Biochemist: The target is a DUF5666 domain-containing protein from Chloroflexota.

Target sequence: MAVLRGALVSFDAGTYLASVRVDGSAATSIEGITVAANIPAVEMVSGRRVLLDSGETSDPGEMVVFAVWA

Starting minibinder: SSLEERIEVLAEVADIMIELDERGFEMSKEEIKRLVRRIFELYARRGLRKSAEGAKTFLQEMFRDLGMEEEVEEAFEEVMRKYS

Folding the sequences together gives this model.
């Protein structure tokens, strides 16, 4: 369980779910990651750097993008 | 704790983490310690110890160049003990 860095691949404002390529992983992205509602949709631009919490199980349904920065 | 509760905590943690990342280079060690402790308190109040452990590792990485890894560890242990 960890705080992970990644790059935003895509975001769906209707569902508030994102796909993220996690730093250090294989070249695949993880889909269906919940985005914290405090992050405005306008900031969820592909290529932006994000932080995510993996949760206890590391299941995509338990993961949360909680910060956007660089 | 529900996914909703985690999201609420993470939203508050995010604000503090961004501040540390953007302005930590100009903060005193005391200011960094207060904010780091604040992050751990946000987790601890909701019983999110494992999430707090992940945040601890991340913050230790963030402040490695300032030599503060031990201070982050101490803050974590102090807060987790207080809210046990």
């Amino acid at each position: 369980m960890a705080v992970l860095r990644g790059a935003l691949v895509s975001f769906d404002a209707g569902t508030y779910l994102a796909s993220v390529r996690v730093d250090g992983s294989a070249a695949t992205s993880i889909e269906g990651i919940t985005v914290a509602a405090n992050i405005p949709a306008v900031e969820m631009v592909s290529g932006r750097r994000v932080l995510l919490d993996s949760g206890e199980t590391s299941d995509p349904g338990e993961m949360v993008v909680f910060a956007v920065w660089a | 704790s529900s996914l909703e509760e985690r999201i609420e905590v993470l939203a508050e943690v995010a604000d503090i983490m961004i501040e540390l990342d953007e302005r930590g280079f100009e903060m005193s060690k005391e200011e960094i310690k207060r904010l780091v402790r604040r992050i751990f308190e946000l987790y601890a109040r909701r019983g999110l110890r494992k999430s707090a452990e992940g945040a601890k590792t991340f913050l230790q990485e963030m402040f490695r160049d300032l030599g503060m890894e031990e201070e982050v560890e101490e803050a974590f242990e102090e807060v987790m003990r207080k809210y046990s």

Structural biologist: Every structure and outcome we discuss is a computed prediction, with no experimental measurement behind it.

Biochemist: Do L3S and K50Y together make the binder less effective?

Structural biologist: Binder Leu3 grazes target Thr34, Gly61, Glu62 and Val64, while binder Lys50 rests against target Met1 and Glu56. Yes, the variant is predicted to be far less effective, with no reliable bound arrangement. Either edit could be responsible.

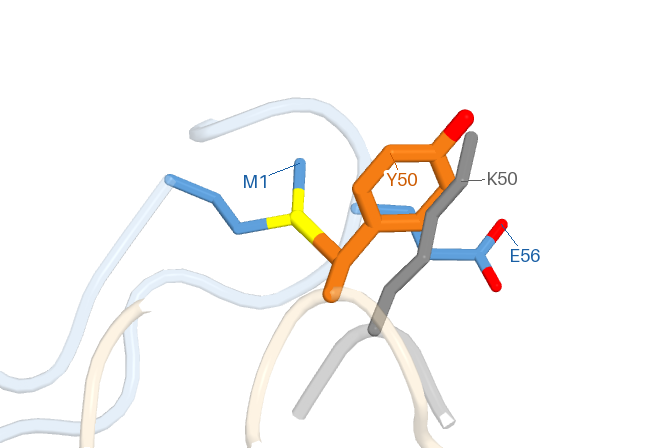
K50Y beside target Met1 and Glu56, with the old side chain gray, the new one orange and target residues blue. The close-ups each come from a single predicted structure, whose polar contacts are dashed; a bond that most other predictions lack is treated as absent in the text.

Biochemist: If a variant with I7Q and L10F were built, would it beat the starting design?

Structural biologist: Binder Ile7 lies against target Ala36 and Val64, and binder Leu10 against target Asp53, Val64 and Phe66. The variant is expected to fall far short, and cannot be placed convincingly. Glutamine may be too polar for this largely hydrophobic patch, or phenylalanine too bulky.

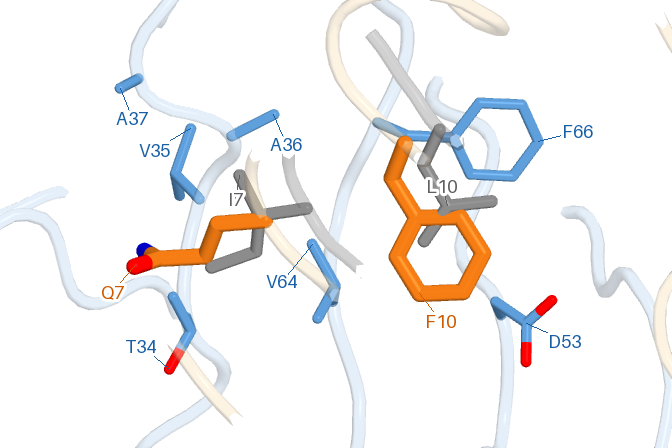
I7Q and L10F with target Ala36, Asp53, Val64 and Phe66.

Biochemist: K50D alone replaces the lysine beside target Met1 and Glu56. True or false: this variant is predicted to bind less tightly.

Structural biologist: True, far less tightly in the prediction, and no clear binding mode emerges. Putting a negative charge near target Glu56 plausibly turns attraction into repulsion. The starting design remains the current lead.

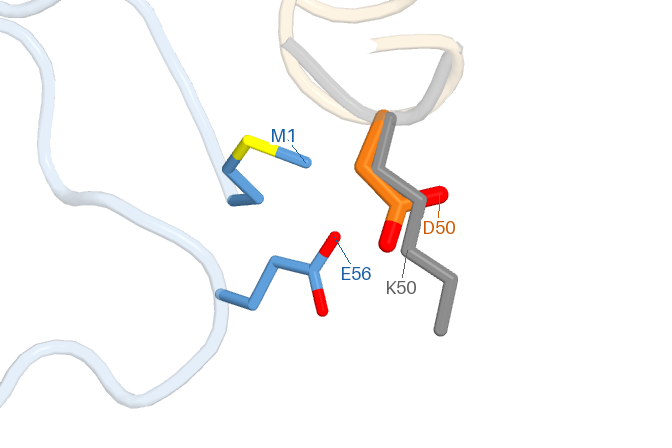
K50D laid onto the earlier design's pose, near target Met1 and Glu56.

Biochemist: Binder Ala11, in helix 1, touches target Asn38. Is binding preserved with A11E?

Structural biologist: Preserved and improved, the prediction says, so this becomes the current lead. The glutamate still leans on target Asn38. A longer, polar side chain may suit that loop, though the contacts alone don't explain the gain.

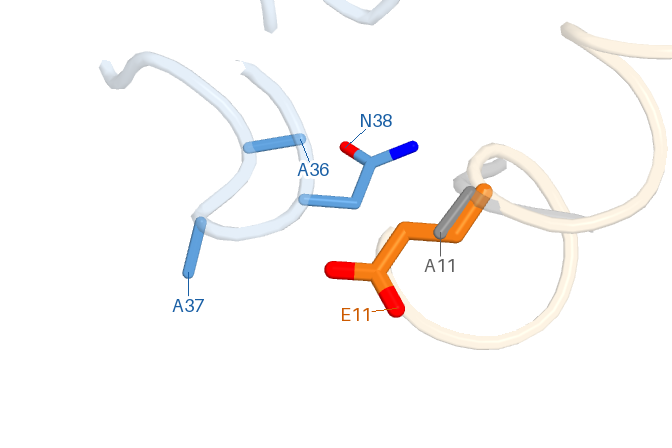
A11E beside target Ala36, Ala37 and Asn38.

Biochemist: Further along that helix, Ile18 meets target Ala67 and Trp69. Would I18H hurt how the binder sticks?

Structural biologist: No, it is predicted to help, and it carries forward. Histidine keeps the contact with target Trp69. Binder Glu11 gains a hydrogen bond to the backbone of target Asn38, and binder Met17 settles against target Phe66 and Trp69, suggesting that the helix seats better.

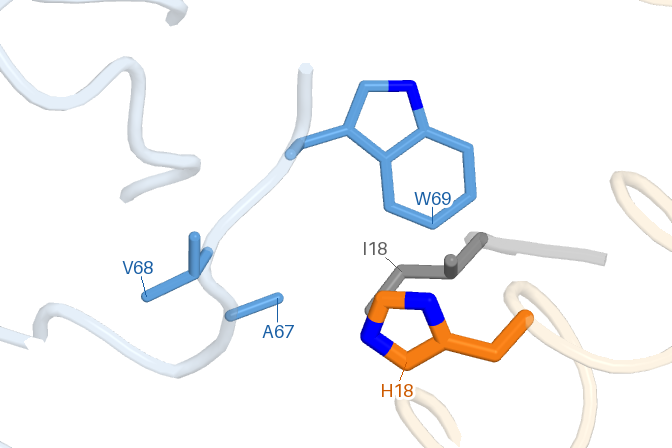
I18H with target Ala67, Val68 and Trp69.

Biochemist: Does L3V with M17F retain, exceed or fall short of the current lead's binding?

Structural biologist: Binder Leu3 brushes target Thr34 and Val64, and binder Met17 has those two aromatic partners. Predicted binding falls short. Valine skims target Gly61, Glu62 and Val64, while phenylalanine keeps both partners and adds target Leu51. These contacts give no clear cause for the drop.

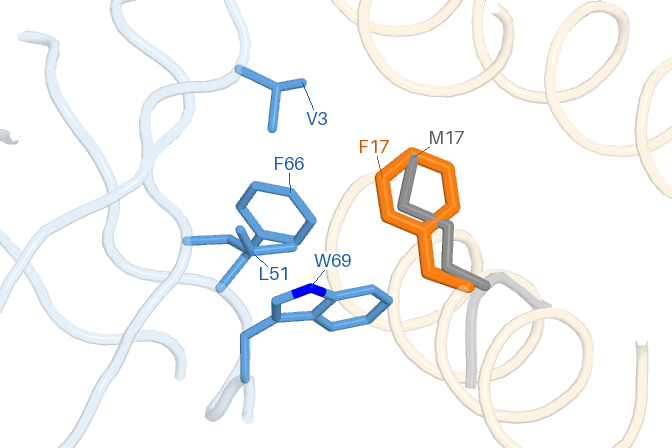
M17F among target Val3, Leu51, Phe66 and Trp69.

Biochemist: Binder Val13, also in helix 1, makes no lasting target contact. Does V13L render the binder less effective?

Structural biologist: Yes, as modelled. Leucine reaches target Phe66, but binder Met17 loses that residue, and binder Ile7 and Lys50 lose target Ala36 and Glu56, respectively. The added bulk may displace useful packing.

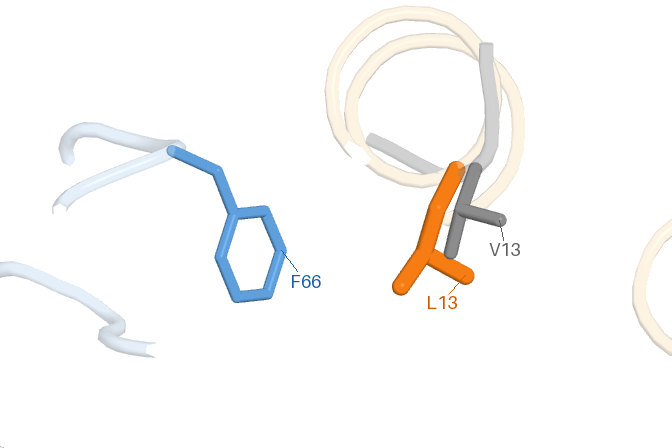
V13L next to target Phe66.

Biochemist: L10N replaces the leucine lying on target Asp53, Val64 and Phe66. If built, would it beat the current lead?

Structural biologist: Probably not; it is predicted to fall far short, with no dependable placement. Asparagine is close to leucine in size but polar, so this patch of the target's strands likely needs a hydrophobic partner.

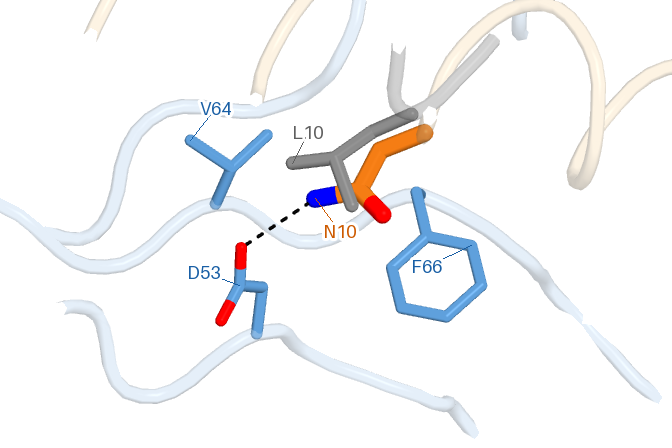
L10N with target Asp53, Val64 and Phe66.

Biochemist: True or false: H18I with S51P is expected to bind less tightly than the current lead.

Structural biologist: Binder His18 touches target Trp69, and binder Ser51, in helix 3, hydrogen-bonds to target Asp53. True, by a wide predicted margin, and the complex is poorly defined. Proline removes the hydroxyl and may distort the helix, while H18I undoes an earlier gain, so both could contribute.

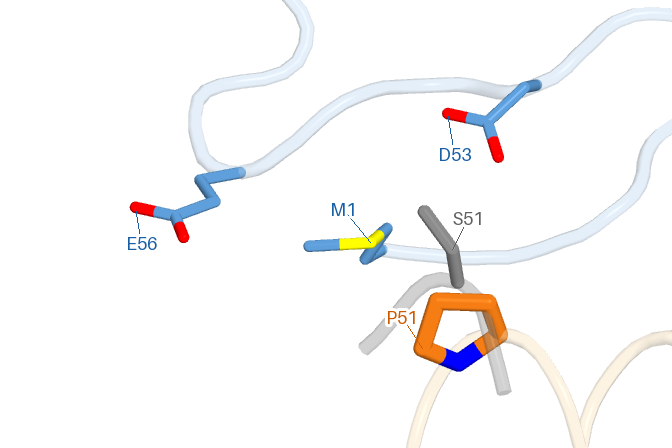
S51P near target Met1, Asp53 and Glu56.

Biochemist: Back to binder Leu10, against target Asp53, Val64 and Phe66. Is binding preserved with L10W?

Structural biologist: No, predicted binding drops steeply, leaving no trustworthy complex. Tryptophan is hydrophobic but probably too large. Together with the asparagine result, this suggests the site selects for both size and chemistry.

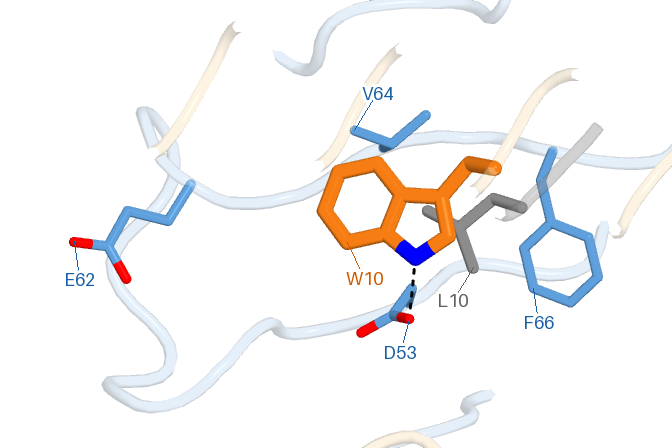
L10W among target Asp53, Glu62, Val64 and Phe66.

Biochemist: Would D15N with S51Y hurt the binder's hold?

Structural biologist: Binder Asp15 only just reaches target Asn38, and binder Ser51 has its hydrogen bond to target Asp53. Yes, the pair is predicted to hurt badly. Tyrosine might fit poorly where serine sits, but without a credible bound structure the cause stays open.

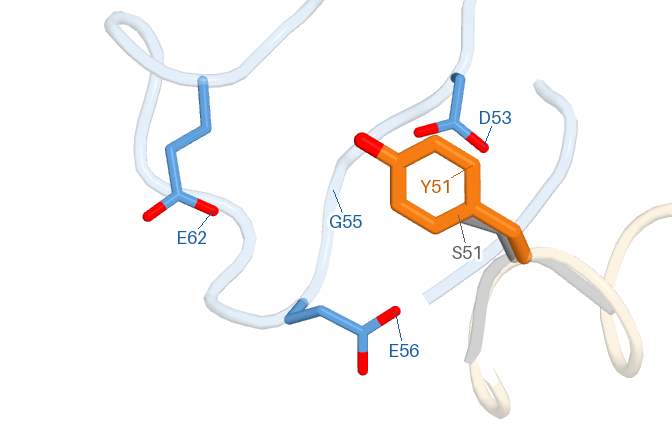
S51Y laid onto the earlier design's pose, with target Asp53, Gly55, Glu56 and Glu62.

Biochemist: Does L3V with A14G match, exceed or trail the current lead?

Structural biologist: Binder Leu3 lightly touches target Thr34 and Val64, and binder Ala14 sits on target Phe66. The variant exceeds the current lead in predicted binding, and both edits stay. Valine nestles against target Thr34, Glu62 and Val64, while glycine grazes target Asn38, Phe66 and Ala67.

Binder Asp15 gains a hydrogen bond to target Asn38, and binder Asp21 one to the backbone of target Ala70. Binder Glu11 now bonds to target Asn38 through its own backbone instead of the target's, while binder Met17 leaves its aromatic partners. Smaller residues may let the helix settle differently, though neither edit can be credited alone.

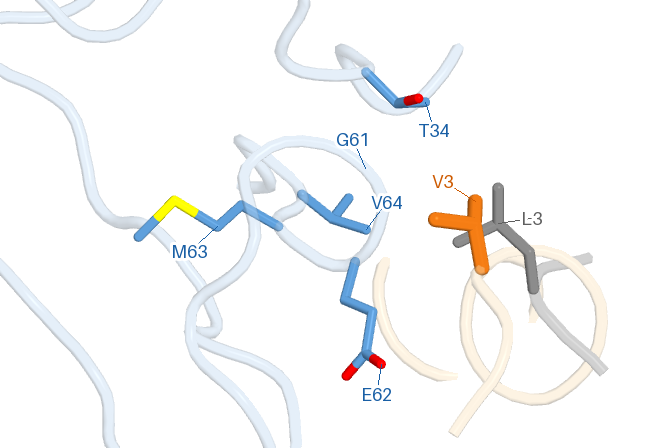
L3V with target Thr34, Gly61, Glu62, Met63 and Val64.

Biochemist: Do D15Y and H18I make the binder less effective?

Structural biologist: Binder Asp15 bonds to target Asn38, and binder His18 now rests on target Val68 and hydrogen-bonds to its backbone. Yes, computed binding is much weaker. Tyrosine finds no stable partner, and isoleucine touches target Ala67. Binder Met17 and Asp21 gain contacts, but binder Val3 and Glu11 lose some packing. Losing the hydrogen bonds at both edited positions is a likely cause.

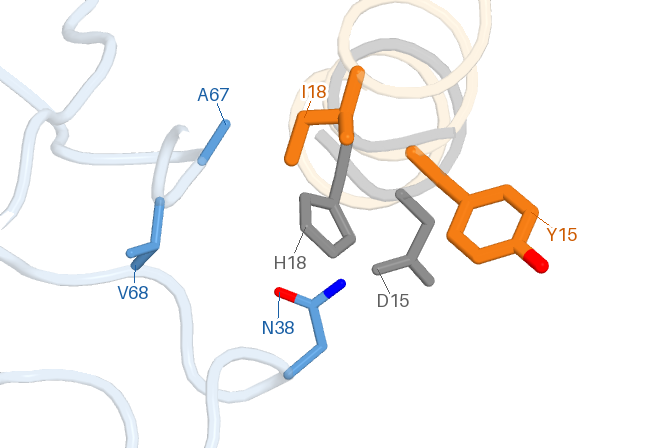
D15Y and H18I beside target Asn38, Ala67 and Val68.

Biochemist: Binder Val3 fits against target Thr34, Glu62 and Val64. Would a V3Y variant beat the current lead?

Structural biologist: Probably not; it is expected to fall short. Tyrosine merely brushes target Thr34, and binder Ile7 and Glu11 both lose target Ala36. Despite new contacts from binder Arg6 and Lys50, the large ring seems to unseat this end of helix 1.

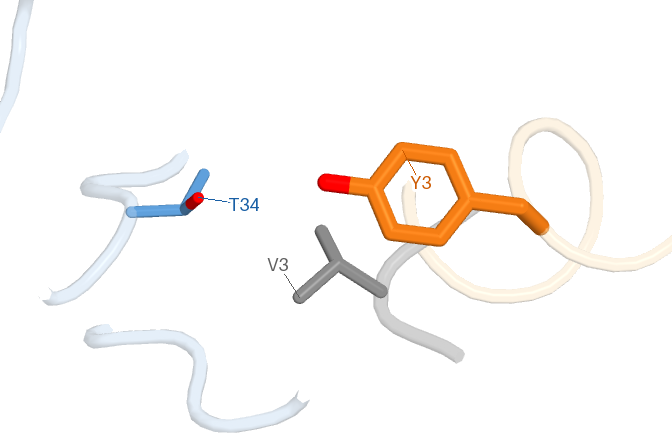
V3Y near target Thr34, with the old binder laid onto the new pose.

Biochemist: True or false: S1T with F58Y is predicted to bind less tightly.

Structural biologist: Binder Ser1, at the chain's tip, skims target Glu56 and Glu62. Binder Phe58, in helix 3, covers target Val3, Arg5, Leu51 and Trp69. True, and the predicted loss is large. Threonine makes no lasting contact, while tyrosine keeps the same partners. Binder Arg6 gains a hydrogen bond, but binder Val3 and Ile7 lose packing. The added hydroxyl may suit this mostly nonpolar site poorly, though S1T could also matter.

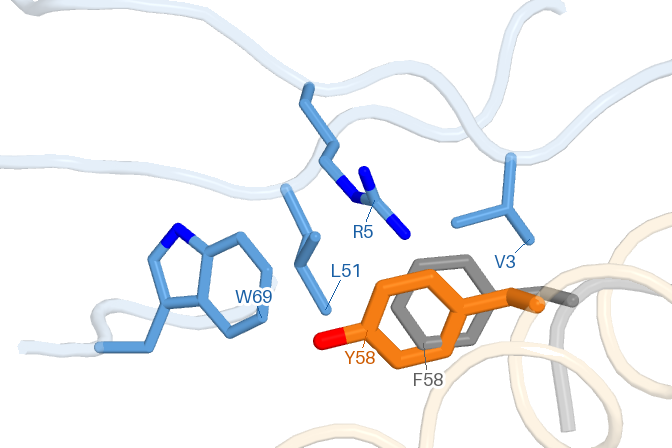
F58Y against target Val3, Arg5, Leu51 and Trp69.

Biochemist: Is binding preserved with G14S and F58L?

Structural biologist: Binder Gly14 lies just within reach of target Asn38, Phe66 and Ala67, and binder Phe58 covers the patch I just described. No, modelled binding is greatly reduced, with no convincing docked position. Serine may crowd a close approach, or leucine may underfill the ring's place.

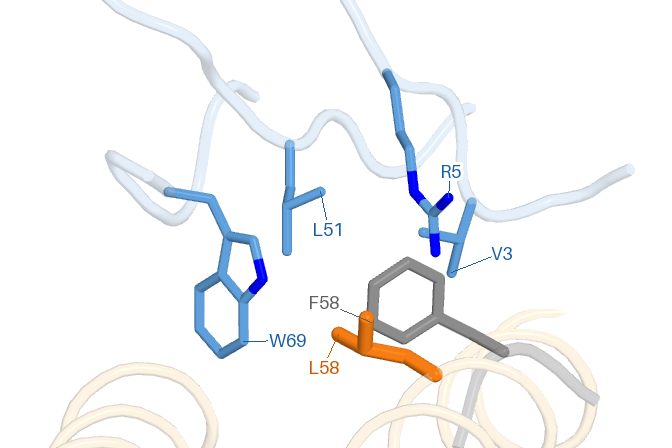
F58L with target Val3, Arg5, Leu51 and Trp69.

Biochemist: Would D15N with S51F hurt how the binder sticks?

Structural biologist: Binder Asp15 hydrogen-bonds to target Asn38, while binder Ser51 now only grazes target Met1 and Asp53. No, the pair is predicted to help, and it becomes the current lead. Asparagine keeps the hydrogen bond, and phenylalanine spreads over target Met1, Asp53, Gly55 and Glu56. That packing may outweigh binder Glu11 losing target Ala36 and binder Lys50 losing a salt bridge to target Glu56.

The similar pair D15N and S51Y fares very differently. Tyrosine's hydroxyl could be why, but that variant also lacks L3V and A14G, so context may matter too.

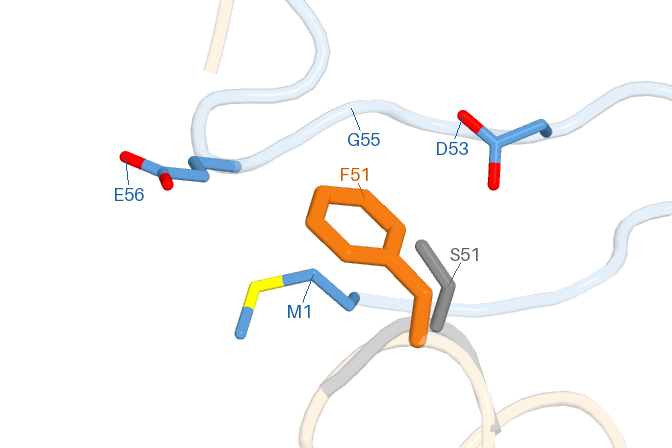
S51F beside target Met1, Asp53, Gly55 and Glu56.

Biochemist: Which design is best overall?

Structural biologist: The current lead, carrying L3V, A11E, A14G, D15N, I18H and S51F. It is predicted to bind far better than the starting design, with a confidently modelled interface.

Final sequence: SSVEERIEVLEEVGNIMHELDERGFEMSKEEIKRLVRRIFELYARRGLRKFAEGAKTFLQEMFRDLGMEEEVEEAFEEVMRKYS

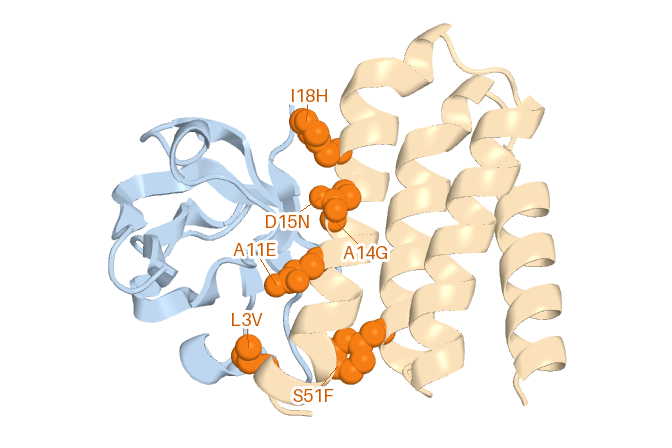
The final complex, with the target pale blue, the binder pale orange and side chains that differ from the start as orange spheres.

Biochemist: So what does this target want from a binder?

Structural biologist: The predictions favor aliphatic side chains along helix 1: binder Val3, Ile7 and Leu10 gather around target Val64, with the leucine also meeting target Phe66. Beside them, binder Arg6 forms a salt bridge with target Asp53, though no edit tests it.

Further along, they favor a tiny residue at binder position 14 amid hydrogen-bonding groups. Binder Glu11 and Asn15 engage the target's Asn38 loop, while binder His18 and Asp21 reach the backbone of target Val68 and Ala70. On helix 3, they favor phenylalanine at position 51, over target Met1 and Asp53, and at 58, over target Leu51 and Trp69.

In the binder, they argue against polar or oversized residues at 10, a large ring at 3, extra bulk at 13 and aspartate at 50. Phenylalanine at 17, tyrosine at 15 or 51, proline at 51 and replacements for Phe58 also look unfavorable, though that evidence comes only from paired edits.